Side-chain swaps in a minibinder against an NTF2 domain-containing protein

The starting design is a 90-residue minibinder that lays its second and third helices against a mostly helical surface of the target, an NTF2 domain-containing protein from Acytosteliaceae.

Target: MFNITSTTSTNGKDKDKEEANFKKQMDNVYLTSQTAEAFVKDNYYNFLDNDRSKLLRLYKENSMVLWNGTELRGLEKIEGLYRELPPTVHKVECYDAQYILGTNQQVTSMMITVSGKVTLAGQVTHQFQQTLVLTKDPVNQNFYLGNDCMRLTSTCT

Starting design: PSPDEIRRMKFLEFKAKVYEYWDLPTQTKRDLIQQLFKILAEEEPSKHLMLAQFFKKFLKEKGVKLPKKVQEILDDYIKRLEEFERALAQ

The two are predicted to dock like this:
Amino acid sequence: MFNITSTTSTNGKDKDKEEANFKKQMDNVYLTSQTAEAFVKDNYYNFLDNDRSKLLRLYKENSMVLWNGTELRGLEKIEGLYRELPPTVHKVECYDAQYILGTNQQVTSMMITVSGKVTLAGQVTHQFQQTLVLTKDPVNQNFYLGNDCMRLTSTCT
Amino acid sequence: PSPDEIRRMKFLEFKAKVYEYWDLPTQTKRDLIQQLFKILAEEEPSKHLMLAQFFKKFLKEKGVKLPKKVQEILDDYIKRLEEFERALAQ
Repeated sequence: MFNITSTTSTNGKDKDKEEANFKKQMDNVYLTSQTAEAFVKDNYYNFLDNDRSKLLRLYKENSMVLWNGTELRGLEKIEGLYRELPPTVHKVECYDAQYILGTNQQVTSMMITVSGKVTLAGQVTHQFQQTLVLTKDPVNQNFYLGNDCMRLTSTCT
Repeated sequence: PSPDEIRRMKFLEFKAKVYEYWDLPTQTKRDLIQQLFKILAEEEPSKHLMLAQFFKKFLKEKGVKLPKKVQEILDDYIKRLEEFERALAQ
């Protein structure tokens, strides 16, 4: 392990402050990435493809879905979408996540972008892009799916 | 070129080399490296060696292992910065 003594900046208090700030920035990214990875890989698409009743538990009455251009607000409309939607099989190819800070610099949301392919009814495979916004519930401090925007991109050309 | 211009050139070379082998299977590894690049771009070039060493320490503390080639690129970047800073101190 190399000591950076060659820079001759020896104020231990300043270096410790620099390291603490660096770790804070890295920890925020690390936690966001770990949360997004679990949500995408273990929850959202697994539920959507295999158990939509569990998927519906991710939403609240103030949730909004924009499904391939059709806006659906609230649990009744969102349930209706997933009841009518044909069986899906998703193959996630990449995803990214970014936390969103509120007015007091606390994390209030996490935006997740996903791209890949989805096969509908075992017949037609489309490329898709999706934006998922996990929103912190101020009452219980848990995250729920506040916004869900999906676009079948292979049909946009 | 000034010392800061040389440090900036070494950072850009490091970034380019990592992108040449950009095959990171998990978002966590990808996002951590992207955050390092952001910090290096935003901070004074004179801090680049220190920040790269903080990153290496952070990865060790979290148990995050980079792909072998990317780890070699990071280690080489740090080594070349150490050589440069040592030469400047003489």

The binder's helix 2 runs from the target's strand residues Tyr95 and Asp96 to its Phe22. Helix 3 covers target Phe22 and Met26, with lysines pairing with acidic residues nearby. All structures and binding outcomes here are computed, not measured. Each round makes swaps in the template, the best binder so far.

1. Met26 and Phe22 of the target touch Phe55 in helix 3. Does methionine in place of Phe55 weaken the interaction? Prediction: No, the interaction tightens, and this becomes the template. Met55 keeps target Met26, while binder Leu32 gains target Val29. Two like-charge encounters disappear elsewhere, which may help, though a salt bridge goes too.

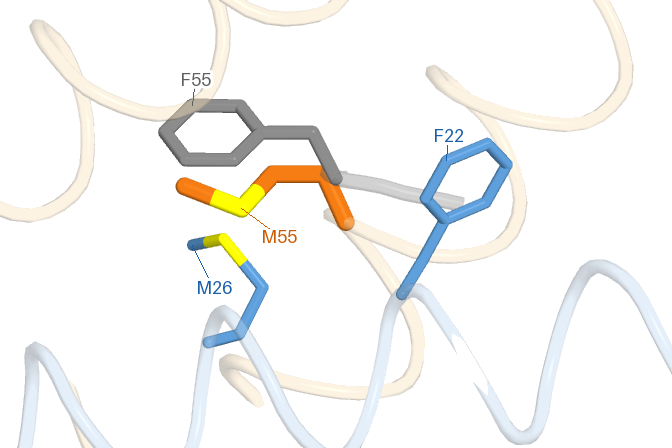
Methionine in place of Phe55 beside target Phe22 and Met26, with the old side chain gray, the new one orange and target residues blue. Each close-up shows one of several predicted models, with close polar atoms joined by dashes; the discussion ignores those that don't recur across predictions.

2. Leu32 in helix 2 rests against target Met26, Val29 and Tyr30. Would one anticipate poorer binding with phenylalanine in place of Leu32? Prediction: Yes, much weaker binding is anticipated. The ring meets the same residues, but binder Thr28 loses target Tyr30, suggesting that the extra bulk disturbs a snug fit.

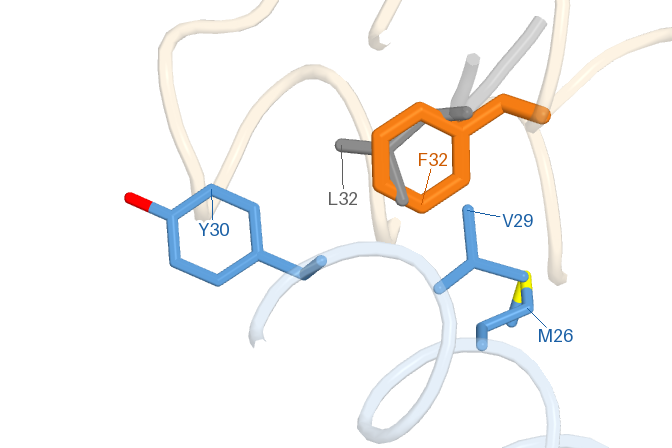
Phenylalanine in place of Leu32, with target Met26, Val29 and Tyr30.

3. Gln35 in helix 2 hydrogen-bonds to target Gln25 and touches Met26 and Val29; Glu61 in helix 3 grazes target Lys23. Is tyrosine in place of Gln35, with aspartate in place of Glu61, expected to enhance or reduce affinity? Prediction: It is expected to reduce it. Tyr35 keeps those partners, Asp61 has no lasting contact, and binder Leu32 loses target Met26 and Tyr30. The ring may crowd the interface, but neither swap is tested alone.

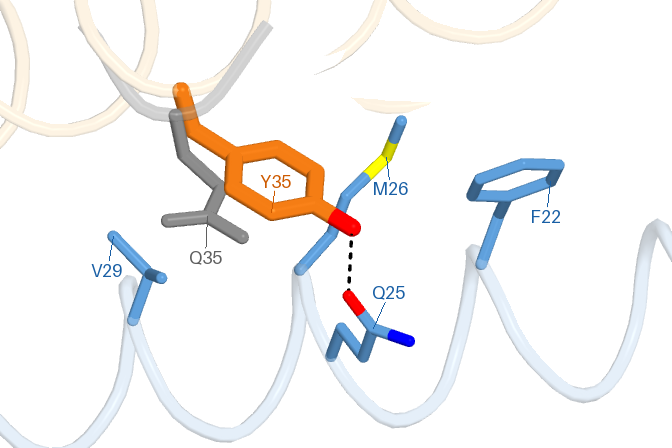
Tyrosine in place of Gln35, with target Gln25, Met26 and Val29.

4. The binder's loop residue Leu24 has no settled partner, while Phe54 in helix 3 lies on target Glu19, Phe22 and Lys23. Does glutamate in place of Leu24, with methionine in place of Phe54, improve binding? Prediction: Yes, and both swaps enter the template. Met54 contacts target Glu18, Glu19 and Phe22; Glu24 remains unengaged. A flexible chain may suit this partly charged patch better than a ring, though either swap could be responsible.

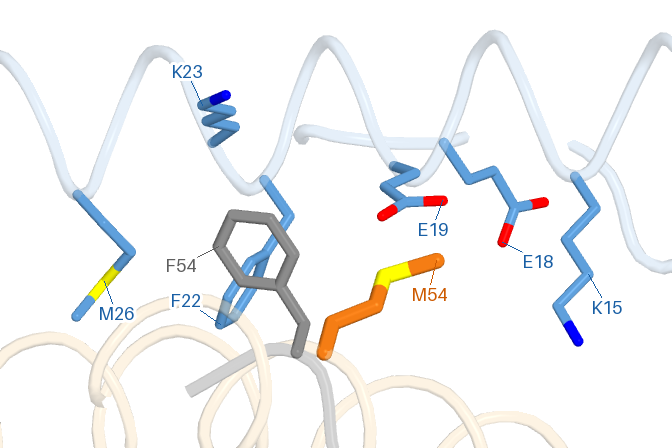
Methionine in place of Phe54, with target Glu18, Glu19, Phe22 and Lys23.

5. Met50 in helix 3 leans on target Lys15 and Glu18. Does arginine in place of Met50 weaken the interaction? Prediction: Yes, it weakens it. Arg50 forms a salt bridge with target Glu19 but sits near the target's positive Lys15. The binder shifts and helix 2 loses some contacts, which may outweigh the new pairing.

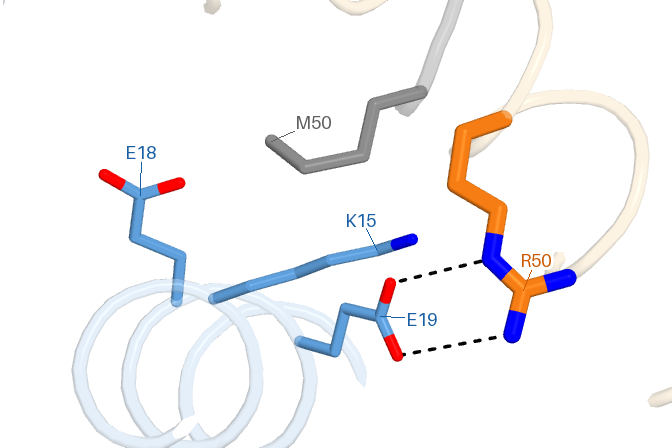
Arginine in place of Met50, with target Lys15, Glu18 and Glu19.

6. Glu43, in a binder loop, has no consistent target contact. Would one anticipate poorer binding with alanine in place of Glu43? Prediction: Yes, weaker binding is anticipated. Ala43 reaches target Phe22, but the binder moves, and its Thr28 and Asp31 lose hydrogen bonds to target Gln34 and Ser33. The new contacts apparently fail to compensate.

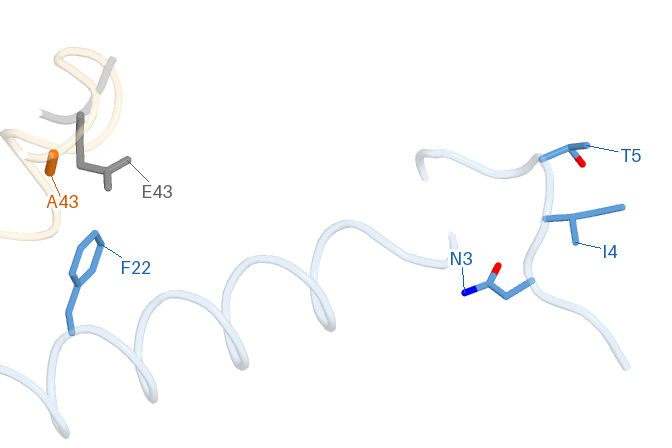
Alanine in place of Glu43, with target Ile4 and Phe22.

7. Asp31 in helix 2 sits against target Ser33 and hydrogen-bonds to it. Is serine in place of Asp31 expected to enhance or reduce affinity? Prediction: It is expected to reduce it sharply. Ser31 only brushes target Asp96 and Ala97, and the binder settles differently. Serine, shorter and uncharged, probably cannot hold the target's hydroxyl as the carboxylate does.

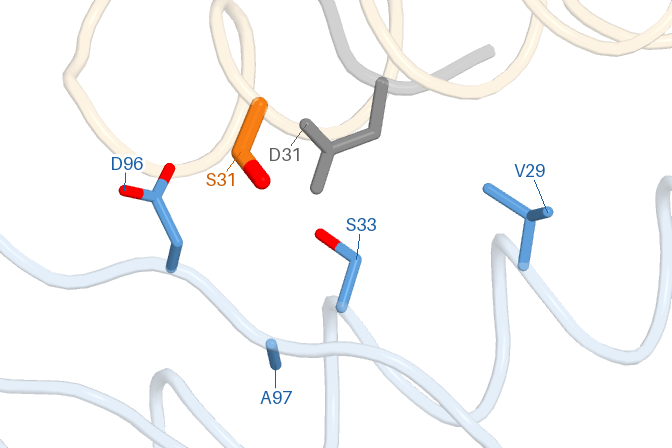
Serine in place of Asp31, with target Ser33, Asp96 and Ala97.

8. Phe58 in helix 3 covers target Lys23, Met26 and Asp27. Does tyrosine in place of Phe58 improve binding? Prediction: No, it is roughly neutral, and the template stands. Tyr58 keeps these contacts and adds a hydrogen bond to target Asp27, which perhaps only repays the cost of taking both groups out of water.

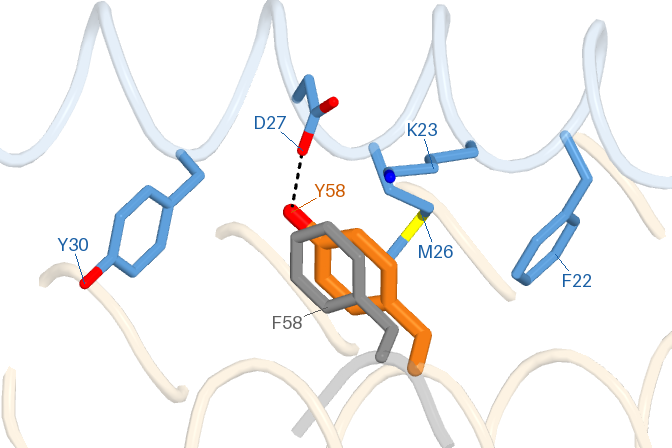
Tyrosine in place of Phe58, with target Lys23, Met26 and Asp27.

9. Lys47 in helix 3 forms a salt bridge with target Glu18. Does phenylalanine in place of Lys47 weaken the interaction? Prediction: Yes, greatly. The ring lies against target Lys15 and Glu18, the binder shifts, and its Leu36 leaves target Phe22. The lost charge pair likely helps hold the helices in position.

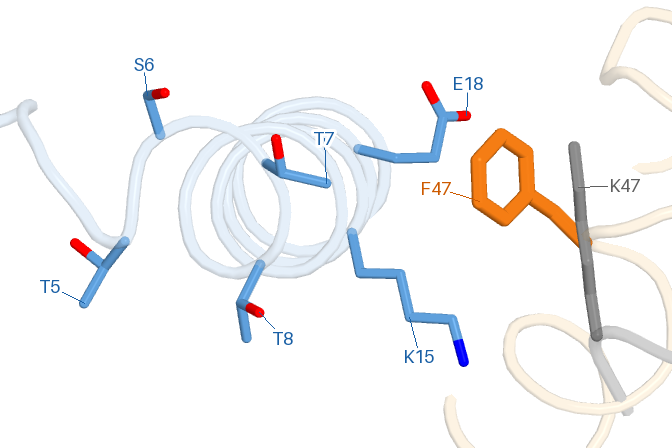
Phenylalanine in place of Lys47, with target Lys15 and Glu18.

10. The template's Met55 now touches target Phe22 and Met26. Would one anticipate poorer binding with phenylalanine in place of Met55? Prediction: No, one would anticipate better binding, and this becomes the template. Phe55 keeps both partners, and binder Thr28 gains a hydrogen bond to target Ser33. This reverses round 1, so the preference may depend on the surroundings, plausibly on having methionine next door at 54. The contacts alone do not settle it.

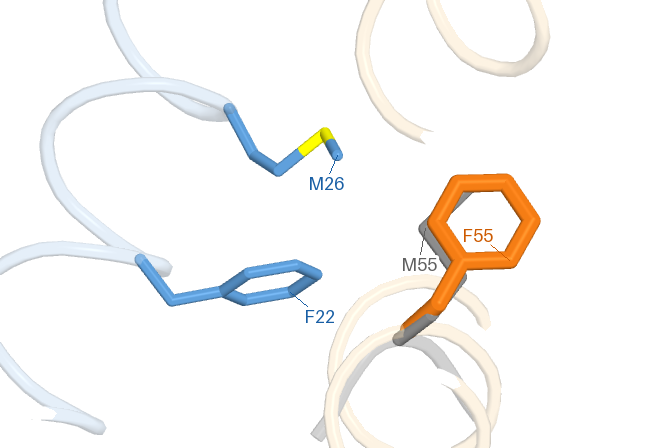
Phenylalanine in place of Met55, with target Phe22 and Met26.

11. Leu36 in helix 2 presses on target Phe22. Is glutamate in place of Leu36 expected to enhance or reduce affinity? Prediction: It is expected to reduce it severely. The variant cannot be placed reliably on the target, so its contacts are unknown. Burying a charge against an aromatic face is the likely problem.

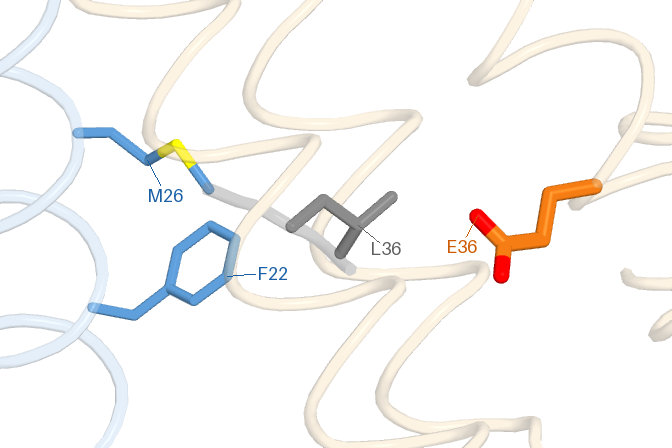
Glutamate in place of Leu36, overlaid on the template's pose, with target Phe22 and Met26.

12. Gln27 in helix 2 lies along target Tyr95 and hydrogen-bonds to its backbone. Does serine in place of Gln27 improve binding? Prediction: No, it makes binding much worse. Ser27 merely skims target Glu37, and binder Thr28 loses its bond to target Ser33. Serine seems too short to reach the strand.

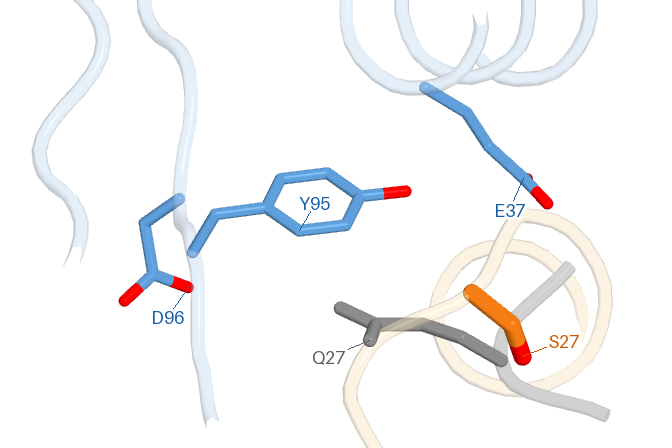
Serine in place of Gln27, with target Glu37, Tyr95 and Asp96.

13. Lys57 in helix 3 makes a salt bridge with target Glu19. Does glutamate in place of Lys57 weaken the interaction? Prediction: No, it is essentially unaffected, and the template keeps lysine. Glu57 finds no regular partner. The bridge is probably exposed to water and worth little.

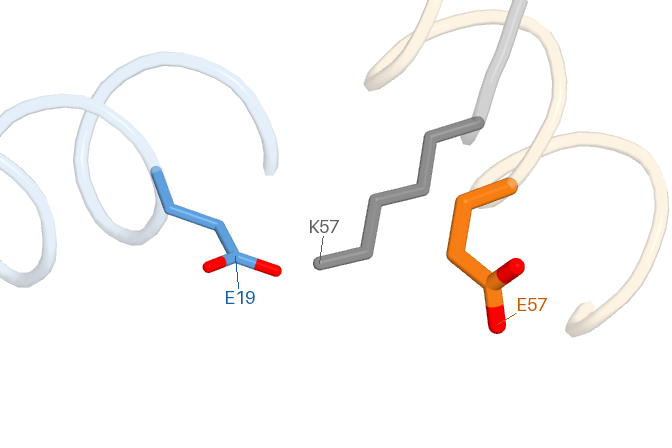
Glutamate in place of Lys57, with target Glu19.

14. Leu51 in helix 3 abuts target Phe22. Would one anticipate poorer binding with methionine in place of Leu51? Prediction: No, comparable binding is anticipated, and leucine stays. Met51 meets the same ring, suggesting that either medium-sized nonpolar chain serves.

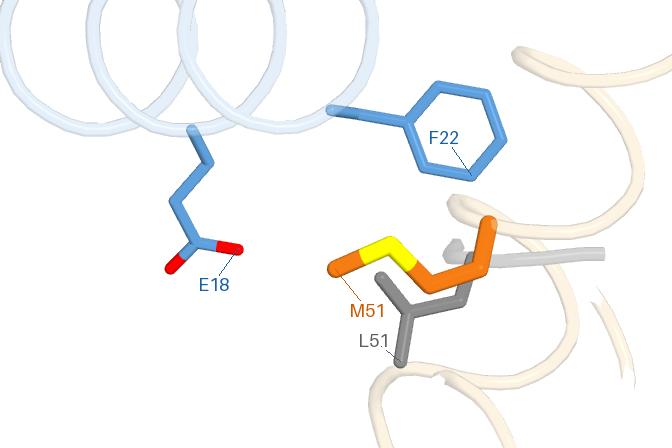
Methionine in place of Leu51, with target Glu18 and Phe22.

15. Binder Gln27 bonds to the backbone of target Tyr95, and binder Leu36 touches target Phe22. Is leucine in place of Gln27, with isoleucine in place of Leu36, expected to enhance or reduce affinity? Prediction: It is expected to reduce it greatly. Ile36 retains target Phe22, while Leu27 touches target Ser33 and Tyr95 without the hydrogen bond. Binder Gln35 also loses its bond to target Gln25. Together with round 12, this points to the missing amide at 27, though isoleucine may contribute.

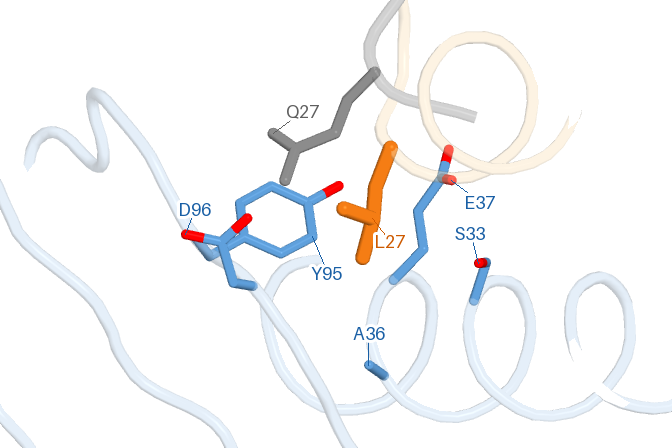
Leucine in place of Gln27, with target Ser33, Glu37 and Tyr95.

16. Thr28 in helix 2 touches target Tyr30 and hydrogen-bonds to Ser33 and Gln34. Does histidine in place of Thr28 improve binding? Prediction: No, it makes binding worse. His28 contacts all three but loses the bond to target Gln34, perhaps because a ring cannot match the compact hydroxyl's geometry.

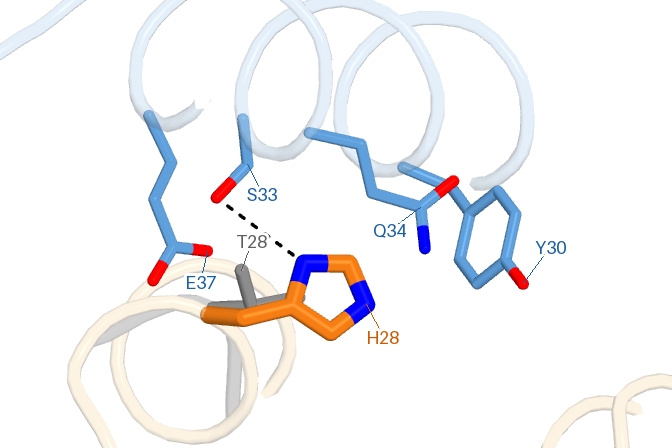
Histidine in place of Thr28, with target Tyr30, Ser33 and Gln34.

The best design is the template from round 10, predicted to bind far better than the start, with a confidently modelled interface. Its net changes are glutamate in place of Leu24 and methionine in place of Phe54.

Final design: PSPDEIRRMKFLEFKAKVYEYWDEPTQTKRDLIQQLFKILAEEEPSKHLMLAQMFKKFLKEKGVKLPKKVQEILDDYIKRLEEFERALAQ

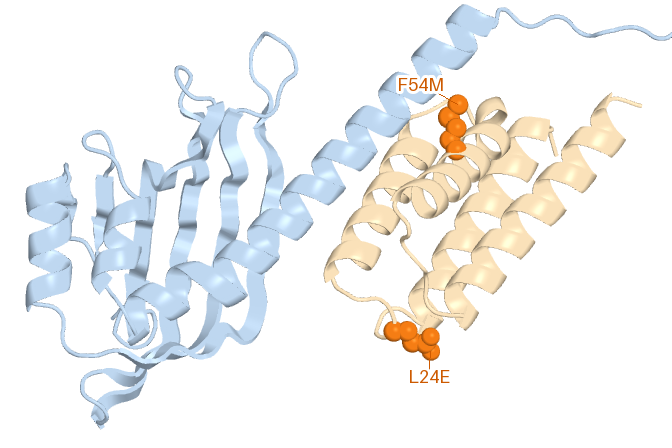
The final complex, with the target pale blue, the binder pale orange and side chains that differ from the start as orange spheres.

The predictions favor a nonpolar center over target Phe22, Met26, Val29 and Tyr30, supplied by binder Leu32, Leu36, Ile39, Leu51, Met54, Phe55 and Phe58. Methionine serves about as well at 51, as does tyrosine at 58, while phenylalanine is preferred at 55 once Glu24 and Met54 are present.

Around that center, they favor precisely placed polar groups on the binder: Gln27 for the backbone of target Tyr95, Thr28 for target Ser33 and Gln34, Asp31 for target Ser33, Lys47 for target Glu18, and probably Gln35 for target Gln25. The charge at binder position 57 matters little. They argue against an acid at 36, phenylalanine at 32 or 47, arginine at 50, alanine at 43, and shortening the side chains at 27 or 31. Every swap that shifts the binder's position is predicted to bind worse, despite the new contacts it brings.